Designing an antibody against Aciduliprofundum Rpo11

This site poses a problem of mixed chemistry: exposed hydrophobic side chains lie among charged ones, across a set of strands and the adjoining loops. A binder has to cover the greasy patches without burying charges that lack a partner. The target is Rpo11, a subunit of the DNA-directed RNA polymerase of Aciduliprofundum, and the binder is an antibody Fv.

Target sequence: MKEMEFKVISKEKNEMVLEVINADRTLLIPLVEELNRDEMVEVATYHYDHPYLENPTLKIKVKSGKPQAAIKRAAKKLEKLFEELEKNFEKAIKSPK

Starting design: VH: EVQLQQSGPVLVKPGASVKISCKASGYNKNSGFIHWVRQSNGKSLEWIGRIHLQYAYPSYKHNFKDKASLTVDKSSSTAYMELHSLTSEDSAVYYCARLNVLYWGQGTTLTVSS VL: QAVVTQESALTTSPGETVTLTCRSSTGAITTNNRANWVQEKPDHLFTGLIAGTSYRLPGVPARFSGSLIGDKAALTITGAQTEDEAIYFCALRYSVYVVFGGGTKLTVL

Folding the sequences together gives this model.
Amino acid sequence: MKEMEFKVISKEKNEMVLEVINADRTLLIPLVEELNRDEMVEVATYHYDHPYLENPTLKIKVKSGKPQAAIKRAAKKLEKLFEELEKNFEKAIKSPK
Amino acid sequence: EVQLQQSGPVLVKPGASVKISCKASGYNKNSGFIHWVRQSNGKSLEWIGRIHLQYAYPSYKHNFKDKASLTVDKSSSTAYMELHSLTSEDSAVYYCARLNVLYWGQGTTLTVSS
Amino acid sequence: QAVVTQESALTTSPGETVTLTCRSSTGAITTNNRANWVQEKPDHLFTGLIAGTSYRLPGVPARFSGSLIGDKAALTITGAQTEDEAIYFCALRYSVYVVFGGGTKLTVL
């Protein structure tokens, strides 16, 4: 099984476009949402030219800083979200009554 | 619906360079990747590389990195492959293809003759 | 590195069901390999049939279907017709790279 992979297809001062290989929408959608919540991000979008024939592309444009730094911040926020989800599940199963 | 029109057949001598064109038309003609494939000896297919029509950032199979150069003209929705330092072993039919090698151009026959 | 293997030739008859297979040297084929099936007919006419393992392209006859069977990708022709005599290639995606199988020549007698 191949993990989700990113390949740069455009890189400019404040903008990066990536092909998302082995895309998983359950990860891509939250990542884009977290990117758009970032104060330094002007816009983040993903696009499918064709759902069955092409991989999606991810476009990130920032107001300042670097697009790759914004991606890292969004990924860290998602990591924390899933850590909290794990903790909340553990609490629930310890209190079976 | 997707159509690819390639340039005509080419006959050249060893050592030459040649540039093959591939014009996309139809819906989404300015989006996605153009893939390049060659067919030698009438059977085997080799993927050469790809280039995005909008962003012009190529990827190559390792053994074609020094043989092929991929470019695009965004205004005409035309992709180009330049082949360098040709030998008789490069004689083949060269295809462009879209949508992950599902929609094919008509092919360009390249003959390298000493 | 990756080698994609197909039967070199298969023979069938009109009305019969025939299955062509595609195997990866790297292991079991998954949907991530985006197995594509392409038909080659005389004078280098290439026509896409199946994309992403099982998606039949518009205009492709319903007798063509794609699937995963065990570790392999498969193209099944249910009720073969004489015009289906052709060479069939599978193509597998590995990251940005595409690797073609050697092609299966289908004869319909």

All structures and binding effects here are computed, not measured. H: and L: mark the binder's heavy and light chains, target residues have no prefix, and numbering is sequential along each chain. Each round applies swaps to the parent, the best design so far.

1. Is H:G32R/L:S95T positive, negative or null for affinity? Result: Negative, by prediction, so the parent stays. H:G32 in CDR-H1 grazes D49, and L:S95 in CDR-L3 hydrogen-bonds to E5. The variant cannot be placed reliably, so its contacts are unknown. Arginine may be too bulky for a glycine's space, or threonine's extra methyl may disturb the bond to E5.

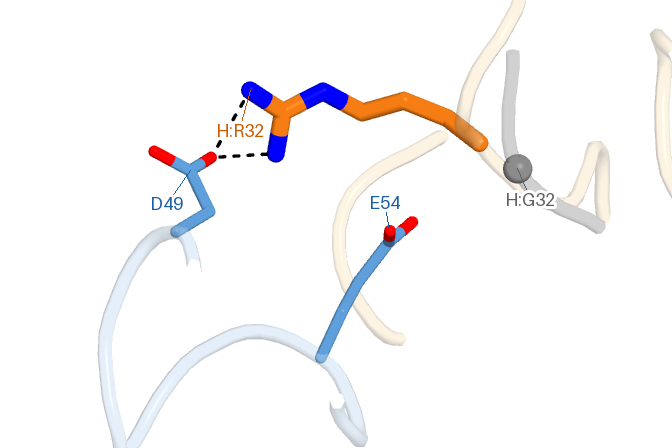
H:G32R is shown with the old side chain in gray, the new one in orange, and target residues D49 and E54 in blue. The close-ups each come from a single predicted structure, whose polar contacts are dashed; a bond that most other predictions lack is treated as absent in the text.

2. Would L:G52D/L:Y55F disrupt binding? Result: No, modelled binding looks undisturbed, and the parent is retained. In CDR-L2, L:D52 brushes Y52 where glycine had no stable contact. L:F55 keeps the tyrosine's contact with Y52 but not with L53, while L:R34 gains a hydrogen bond to N55. The hydroxyl of L:Y55 seems dispensable, although small gains and losses may cancel.

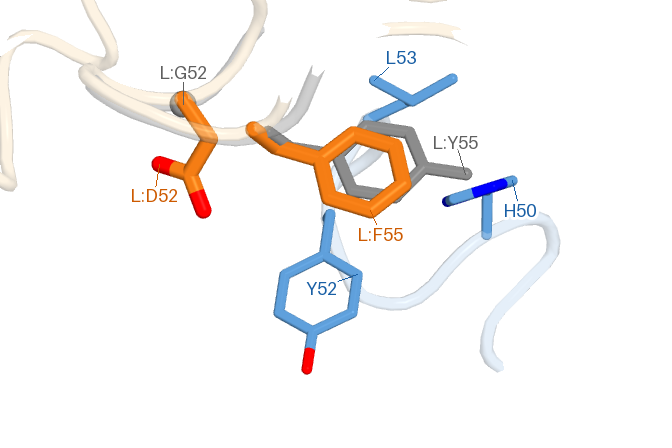
L:Y55F and L:G52D are shown with H50, Y52 and L53.

3. If H:N28K/H:Y57N were the only difference from the parent, would binding remain the same? Result: No, it is predicted to increase, and this becomes the parent. In CDR-H1, H:N28 only skims D49, whereas H:K28 hydrogen-bonds to its backbone, as H:Y27 now does too. In CDR-H2, the smaller H:N57 still rests against I9 but gives up the tyrosine's packing with V8. Better anchoring of the D49 loop may explain the gain, but neither swap can be credited alone.

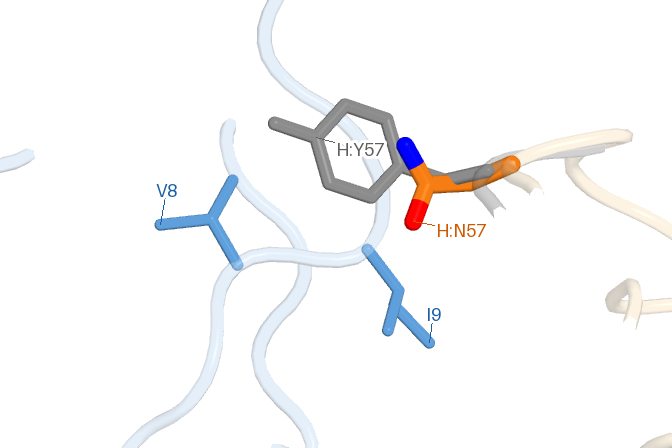
H:Y57N is shown with V8 and I9.

4. Before H:R50Q/L:R93S goes on an order sheet, does it hurt binding? Result: Yes, predicted binding suffers badly, and the pair is dropped. H:R50 in CDR-H2 and L:R93 in CDR-L3 both form salt bridges with E19. Glutamine manages a neutral hydrogen bond, while serine loses contact. New packing of L:N32 with K2 and L:V96 with I21 does not compensate, suggesting that E19 needs a positive charge nearby.

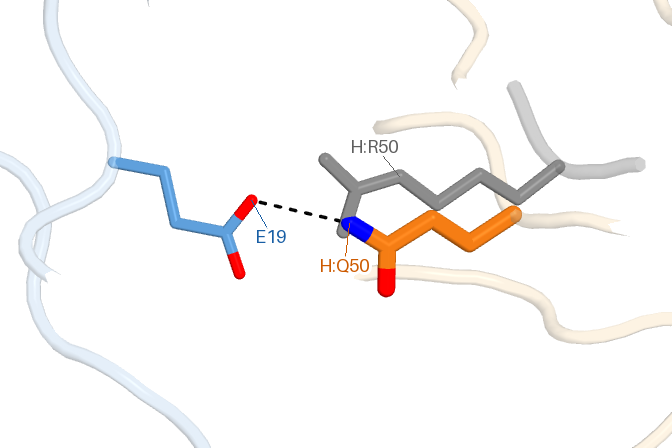
H:R50Q is shown with E19.

5. How does L:Y55Q/L:V96I look for binding? Result: Promising, as computed binding improves, and both swaps carry forward. The parent's L:Y55 lies against H50, Y52 and L53, whereas glutamine keeps only Y52. In CDR-L3, L:I96 meets K7 as valine did. Meanwhile H:Y27 and H:L99 settle against H50, and H:S31 against D49, so the heavy chain may fit this loop more closely. The gain comes despite the loss of the L:R93 salt bridge to E19.

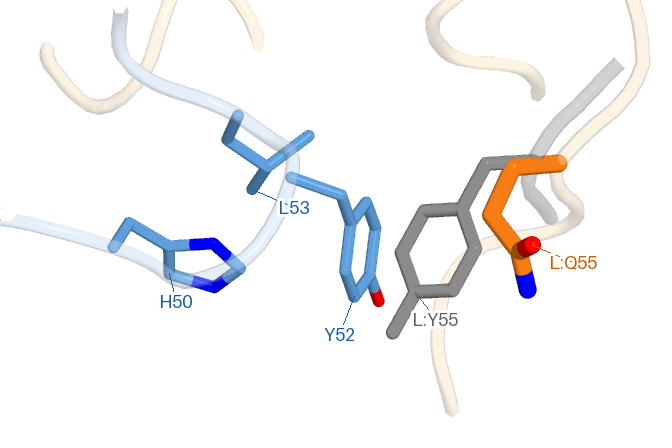
L:Y55Q is shown with H50, Y52 and L53.

6. What does H:Y27H/L:I96L do to binding? Result: It greatly weakens predicted binding, so the parent stands. H:Y27 in CDR-H1 bonds to the D49 backbone and leans on H50. Histidine does neither, and D49 also loses its packing with H:S31 and its bond to the H:G32 backbone. L:L96 still meets K7. A loosened CDR-H1 plausibly outweighs the restored L:R93 bridge to E19 and new bonds from H:N57 to the V8 and I9 backbone.

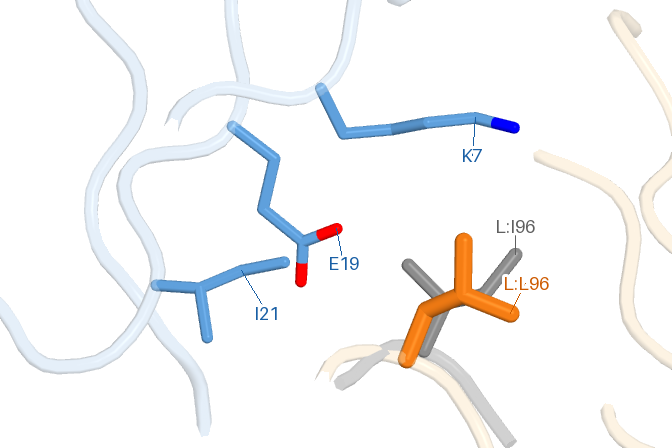
L:I96L is shown with K7, E19 and I21.

7. Does H:F33H/H:Y55L rate as positive, negative or null for affinity? Result: Strongly negative in the prediction, and neither swap is kept. H:F33 in CDR-H1 covers I9 and E19, while H:Y55 in CDR-H2 spans I9, S10 and V17. No dependable model of the new complex emerges. Histidine is more polar than phenylalanine and leucine lacks tyrosine's broad face, so both may cover the I9 patch less well.

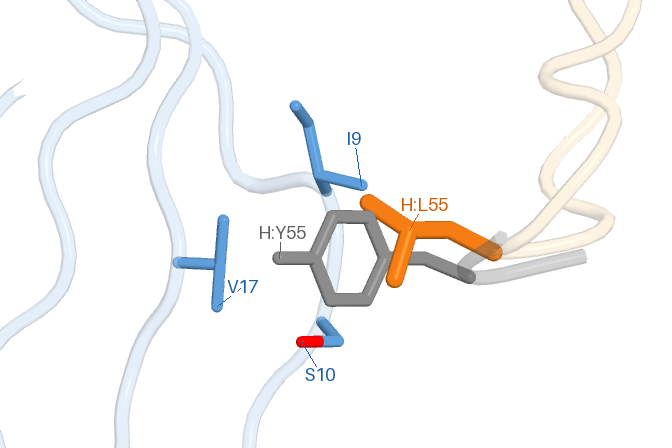
H:Y55L is shown with I9, S10 and V17.

8. Would H:F33E/L:N32L disrupt binding? Result: Yes, severe disruption is predicted, and the parent remains. The swaps replace the ring over I9 and E19 and the CDR-L1 asparagine lying against K2 and N22. The variant's placement is too uncertain to read. Chemically, glutamate could repel E19 and would suit I9 poorly, while leucine offers its polar neighbours no side-chain hydrogen bonds.

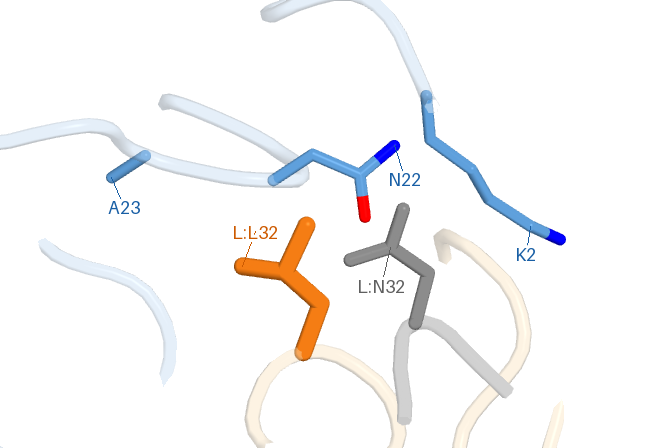
L:N32L is shown with K2, N22 and A23.

9. With H:S59I/L:I96G as the only change, would binding stay the same? Result: No, it is expected to fall sharply, so the pair is discarded. In CDR-H2, H:I59 only grazes K7, just as serine did. L:G96 gives up most of isoleucine's contact with K7, perhaps also making CDR-L3 floppier. The L:S95 bond to E5 disappears, as does packing of H:F33 with E19 and H:S31 with D49. New contacts by H:Y27 and H:N57 do not make up the difference.

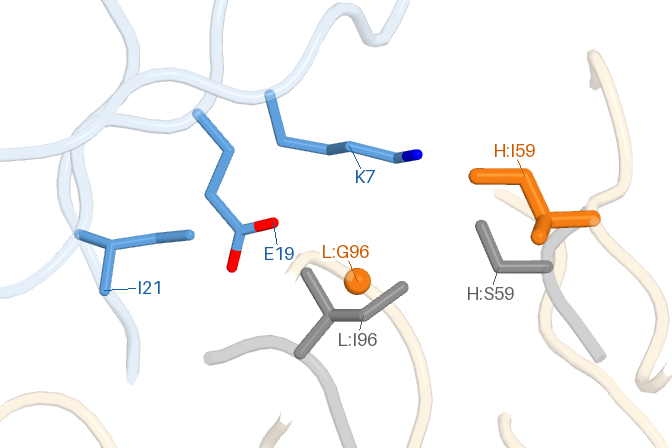
L:I96G and H:S59I are shown with K7, E19 and I21.

10. Before anyone orders H:Y27E/H:L99A, does it hurt binding? Result: Yes, modelled binding suffers, and the parent is unchanged. H:E27 loses the tyrosine's hold on D49 and H50, and its charge may be unwelcome near D49. In CDR-H3, H:L99 reaches H50, L53 and E54, whereas alanine nestles against L53 alone and bonds to E54 through its own backbone. L:R93 regains its bridge to E19, but thinner coverage of the loop probably costs more.

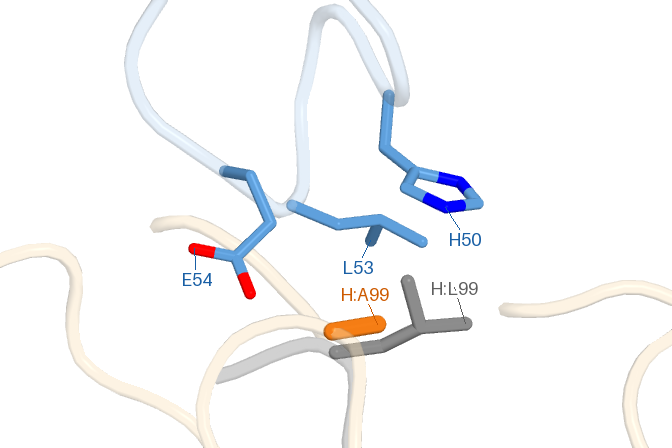
H:L99A is shown with H50, L53 and E54.

11. How does H:Y27R/H:F33H look for binding? Result: Very poor, with a large predicted deterioration, and it is set aside. H:R27 finds no lasting partner, despite a charge that complements D49. H:H33 leaves I9 and only skims E19 and E54. Contacts from H:S31 and H:G32 to D49 and from H:L102 to L53 also lapse, although the light chain gains others. Polar replacements appear unable to reproduce the packing of the original rings.

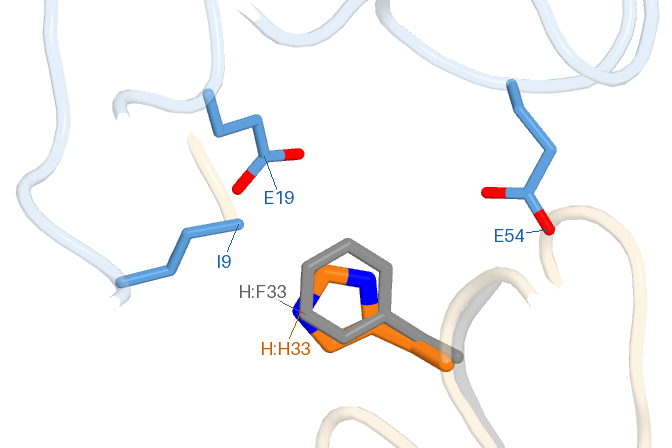
H:F33H is shown with I9, E19 and E54.

12. What does H:N100Y/L:R34Y do to binding? Result: It weakens computed binding, so neither swap survives. In CDR-H3, H:Y100 presses against E54, where asparagine lightly met L53 and E54. In CDR-L1, L:R34 hydrogen-bonds to N55 and the backbone of Y52 and L53, whereas tyrosine simply rests on Y52. L:R93 picks up the L53 backbone, but L:S95 releases E5. Added bulk seems a poor exchange for arginine's hydrogen bonds.

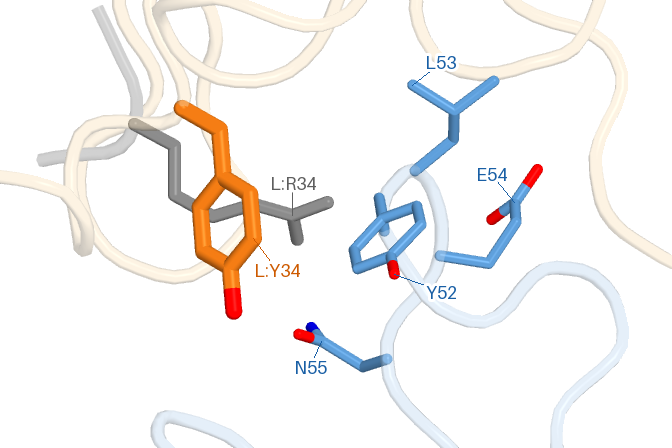
L:R34Y is shown with Y52, L53, E54 and N55.

13. Is H:Y27I/L:N32P positive, negative or null for affinity? Result: Negative, as modelled, and the parent holds. H:I27 loses D49 and H50, and neighbouring H:S31 and H:G32 shed contacts with D49, so hydrophobicity alone seems insufficient here. L:P32 loses asparagine's contact with K2 and scarcely reaches N22. Proline may also constrain CDR-L1.

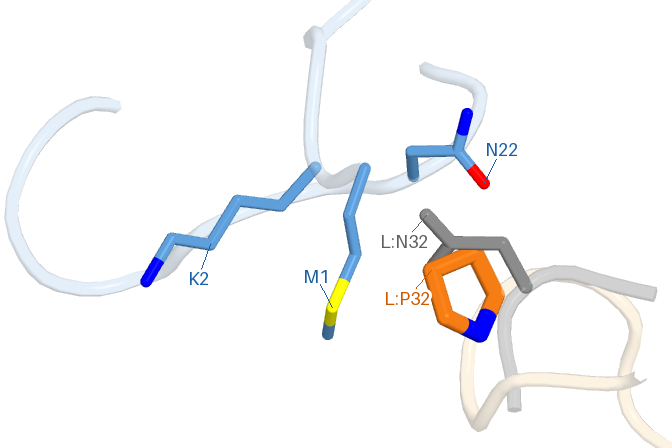
L:N32P is shown with M1, K2 and N22.

14. Would H:Y27V/L:L57K disrupt binding? Result: Yes, predicted binding is heavily disrupted, and the swaps are rejected. Valine keeps neither the tyrosine's bond to D49 nor its packing with H50. In CDR-L2, L:L57 sits against L53, but lysine makes no stable contact, and H:L102 loses L53 as well. Uncovering this hydrophobic residue probably adds to the damage in CDR-H1.

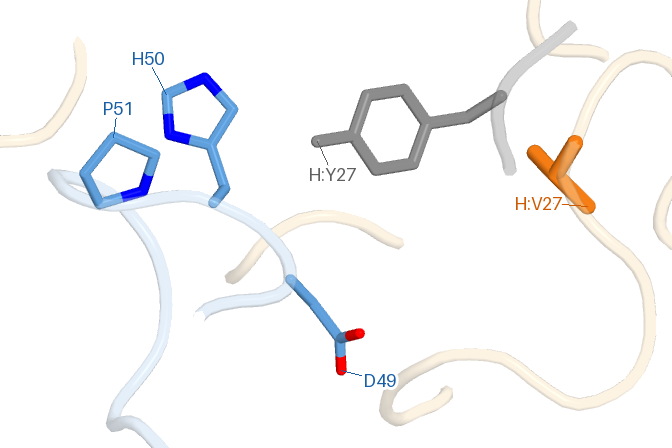
H:Y27V is shown with D49, H50 and P51.

15. If only H:V101L/H:L102M separated a design from the parent, would binding remain the same? Result: No, it is predicted to increase, making this the new parent. In CDR-H3, neither valine nor leucine at H:101 steadily contacts the target, and H:M102 meets L53 as leucine did. The gains lie elsewhere: H:N100 closes onto L53, and the H:F33 backbone bonds to E54. Flexible methionine or its larger neighbour may reseat CDR-H3, but their own contacts do not explain the improvement.

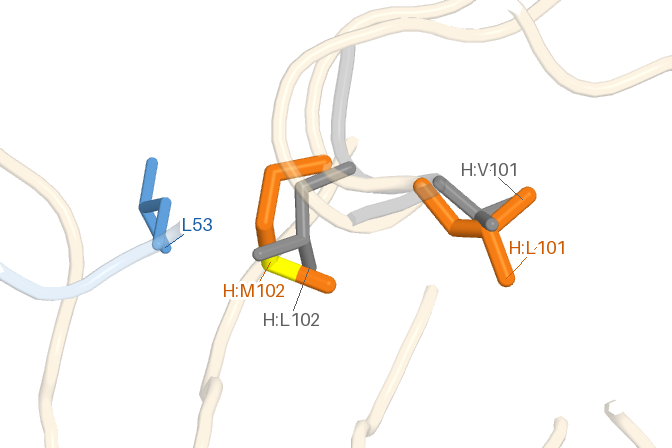
H:L102M and H:V101L are shown with L53.

16. Before H:K28N/H:I34L is ordered, does it hurt binding? Result: No, it is essentially neutral in the prediction, and the parent is kept. In this parent H:K28 only brushes Y48 and D49, while the restored asparagine bonds to the D49 backbone. Position H:34, also in CDR-H1, has no stable target contact either way. Lost bonds from H:F33 to E54 and H:H52 to D49 may offset the new one. Lysine at H:28 therefore looks nonessential.

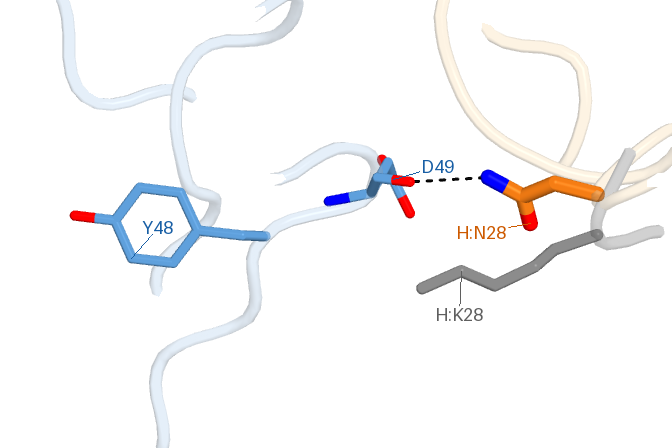
H:K28N is shown with Y48 and D49.

17. How does H:Y27N/H:F33L look for binding? Result: Very poor, as modelled binding deteriorates steeply, and the parent stays. H:N27 holds neither D49 nor H50. H:L33 preserves the backbone bond to E54 but loses the ring's contacts with I9 and E19. H:H52, H:L99 and H:M102 also lose contacts with D49, E54 and L53, respectively. The aromatic rings may thus help seat the surrounding heavy-chain loops.

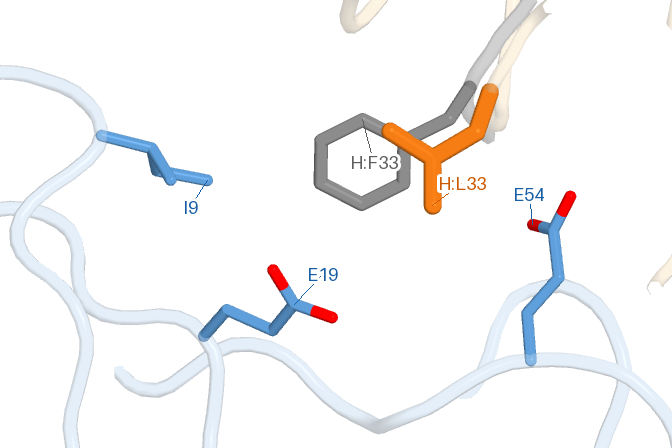
H:F33L is shown with I9, E19 and E54.

The best design overall comes from round 15 and carries H:N28K/H:Y57N/H:V101L/H:L102M/L:Y55Q/L:V96I. It is predicted to bind far better than the start, with moderate confidence in the modelled interface.

Final design: VH: EVQLQQSGPVLVKPGASVKISCKASGYKKNSGFIHWVRQSNGKSLEWIGRIHLQYANPSYKHNFKDKASLTVDKSSSTAYMELHSLTSEDSAVYYCARLNLMYWGQGTTLTVSS VL: QAVVTQESALTTSPGETVTLTCRSSTGAITTNNRANWVQEKPDHLFTGLIAGTSQRLPGVPARFSGSLIGDKAALTITGAQTEDEAIYFCALRYSIYVVFGGGTKLTVL

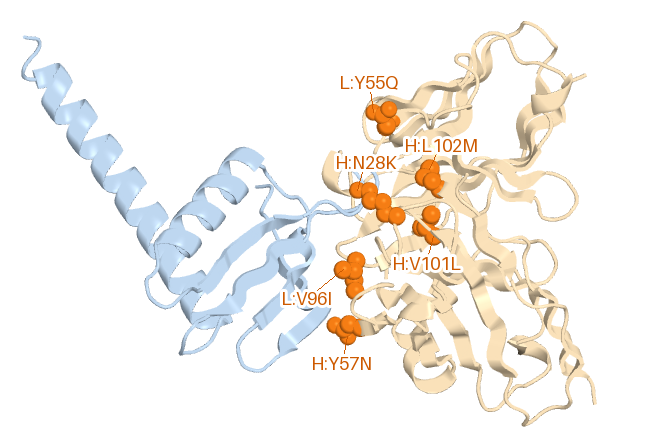
The whole final complex is shown with the target in pale blue, the binder in pale orange, and side chains that differ from the start as orange spheres.

Because every round pairs its swaps, preferences at single positions remain inferences. On the target's strands, the predictions favor aromatic cover for I9 from H:F33 and H:Y55, supported by H:H52 and H:N57. They also favor a positive partner for E19, supplied by H:R50, a substantial aliphatic side chain at L:96 against K7, and a small hydrogen-bond donor at L:95 for E5.

Along the loop from D49 to N55, they favor tyrosine at H:27 for D49 and H50, with small H:S31 and H:G32 close by. L53 is best surrounded by hydrophobic side chains such as H:L99 and H:M102, while L:R34 bonds to its backbone and to N55. Glutamine suffices at L:55 beside Y52, so not every interface tyrosine needs preserving.

The predictions argue against replacing H:Y27 or H:F33, since every pair that does so fares worse. They also disfavor removing both arginines near E19, trimming L:I96 or H:L99 to a tiny residue, and putting a charge in place of L:L57. The favored designs keep these anchors and adjust the residues around them, each time gaining modelled contacts with the D49 to N55 loop.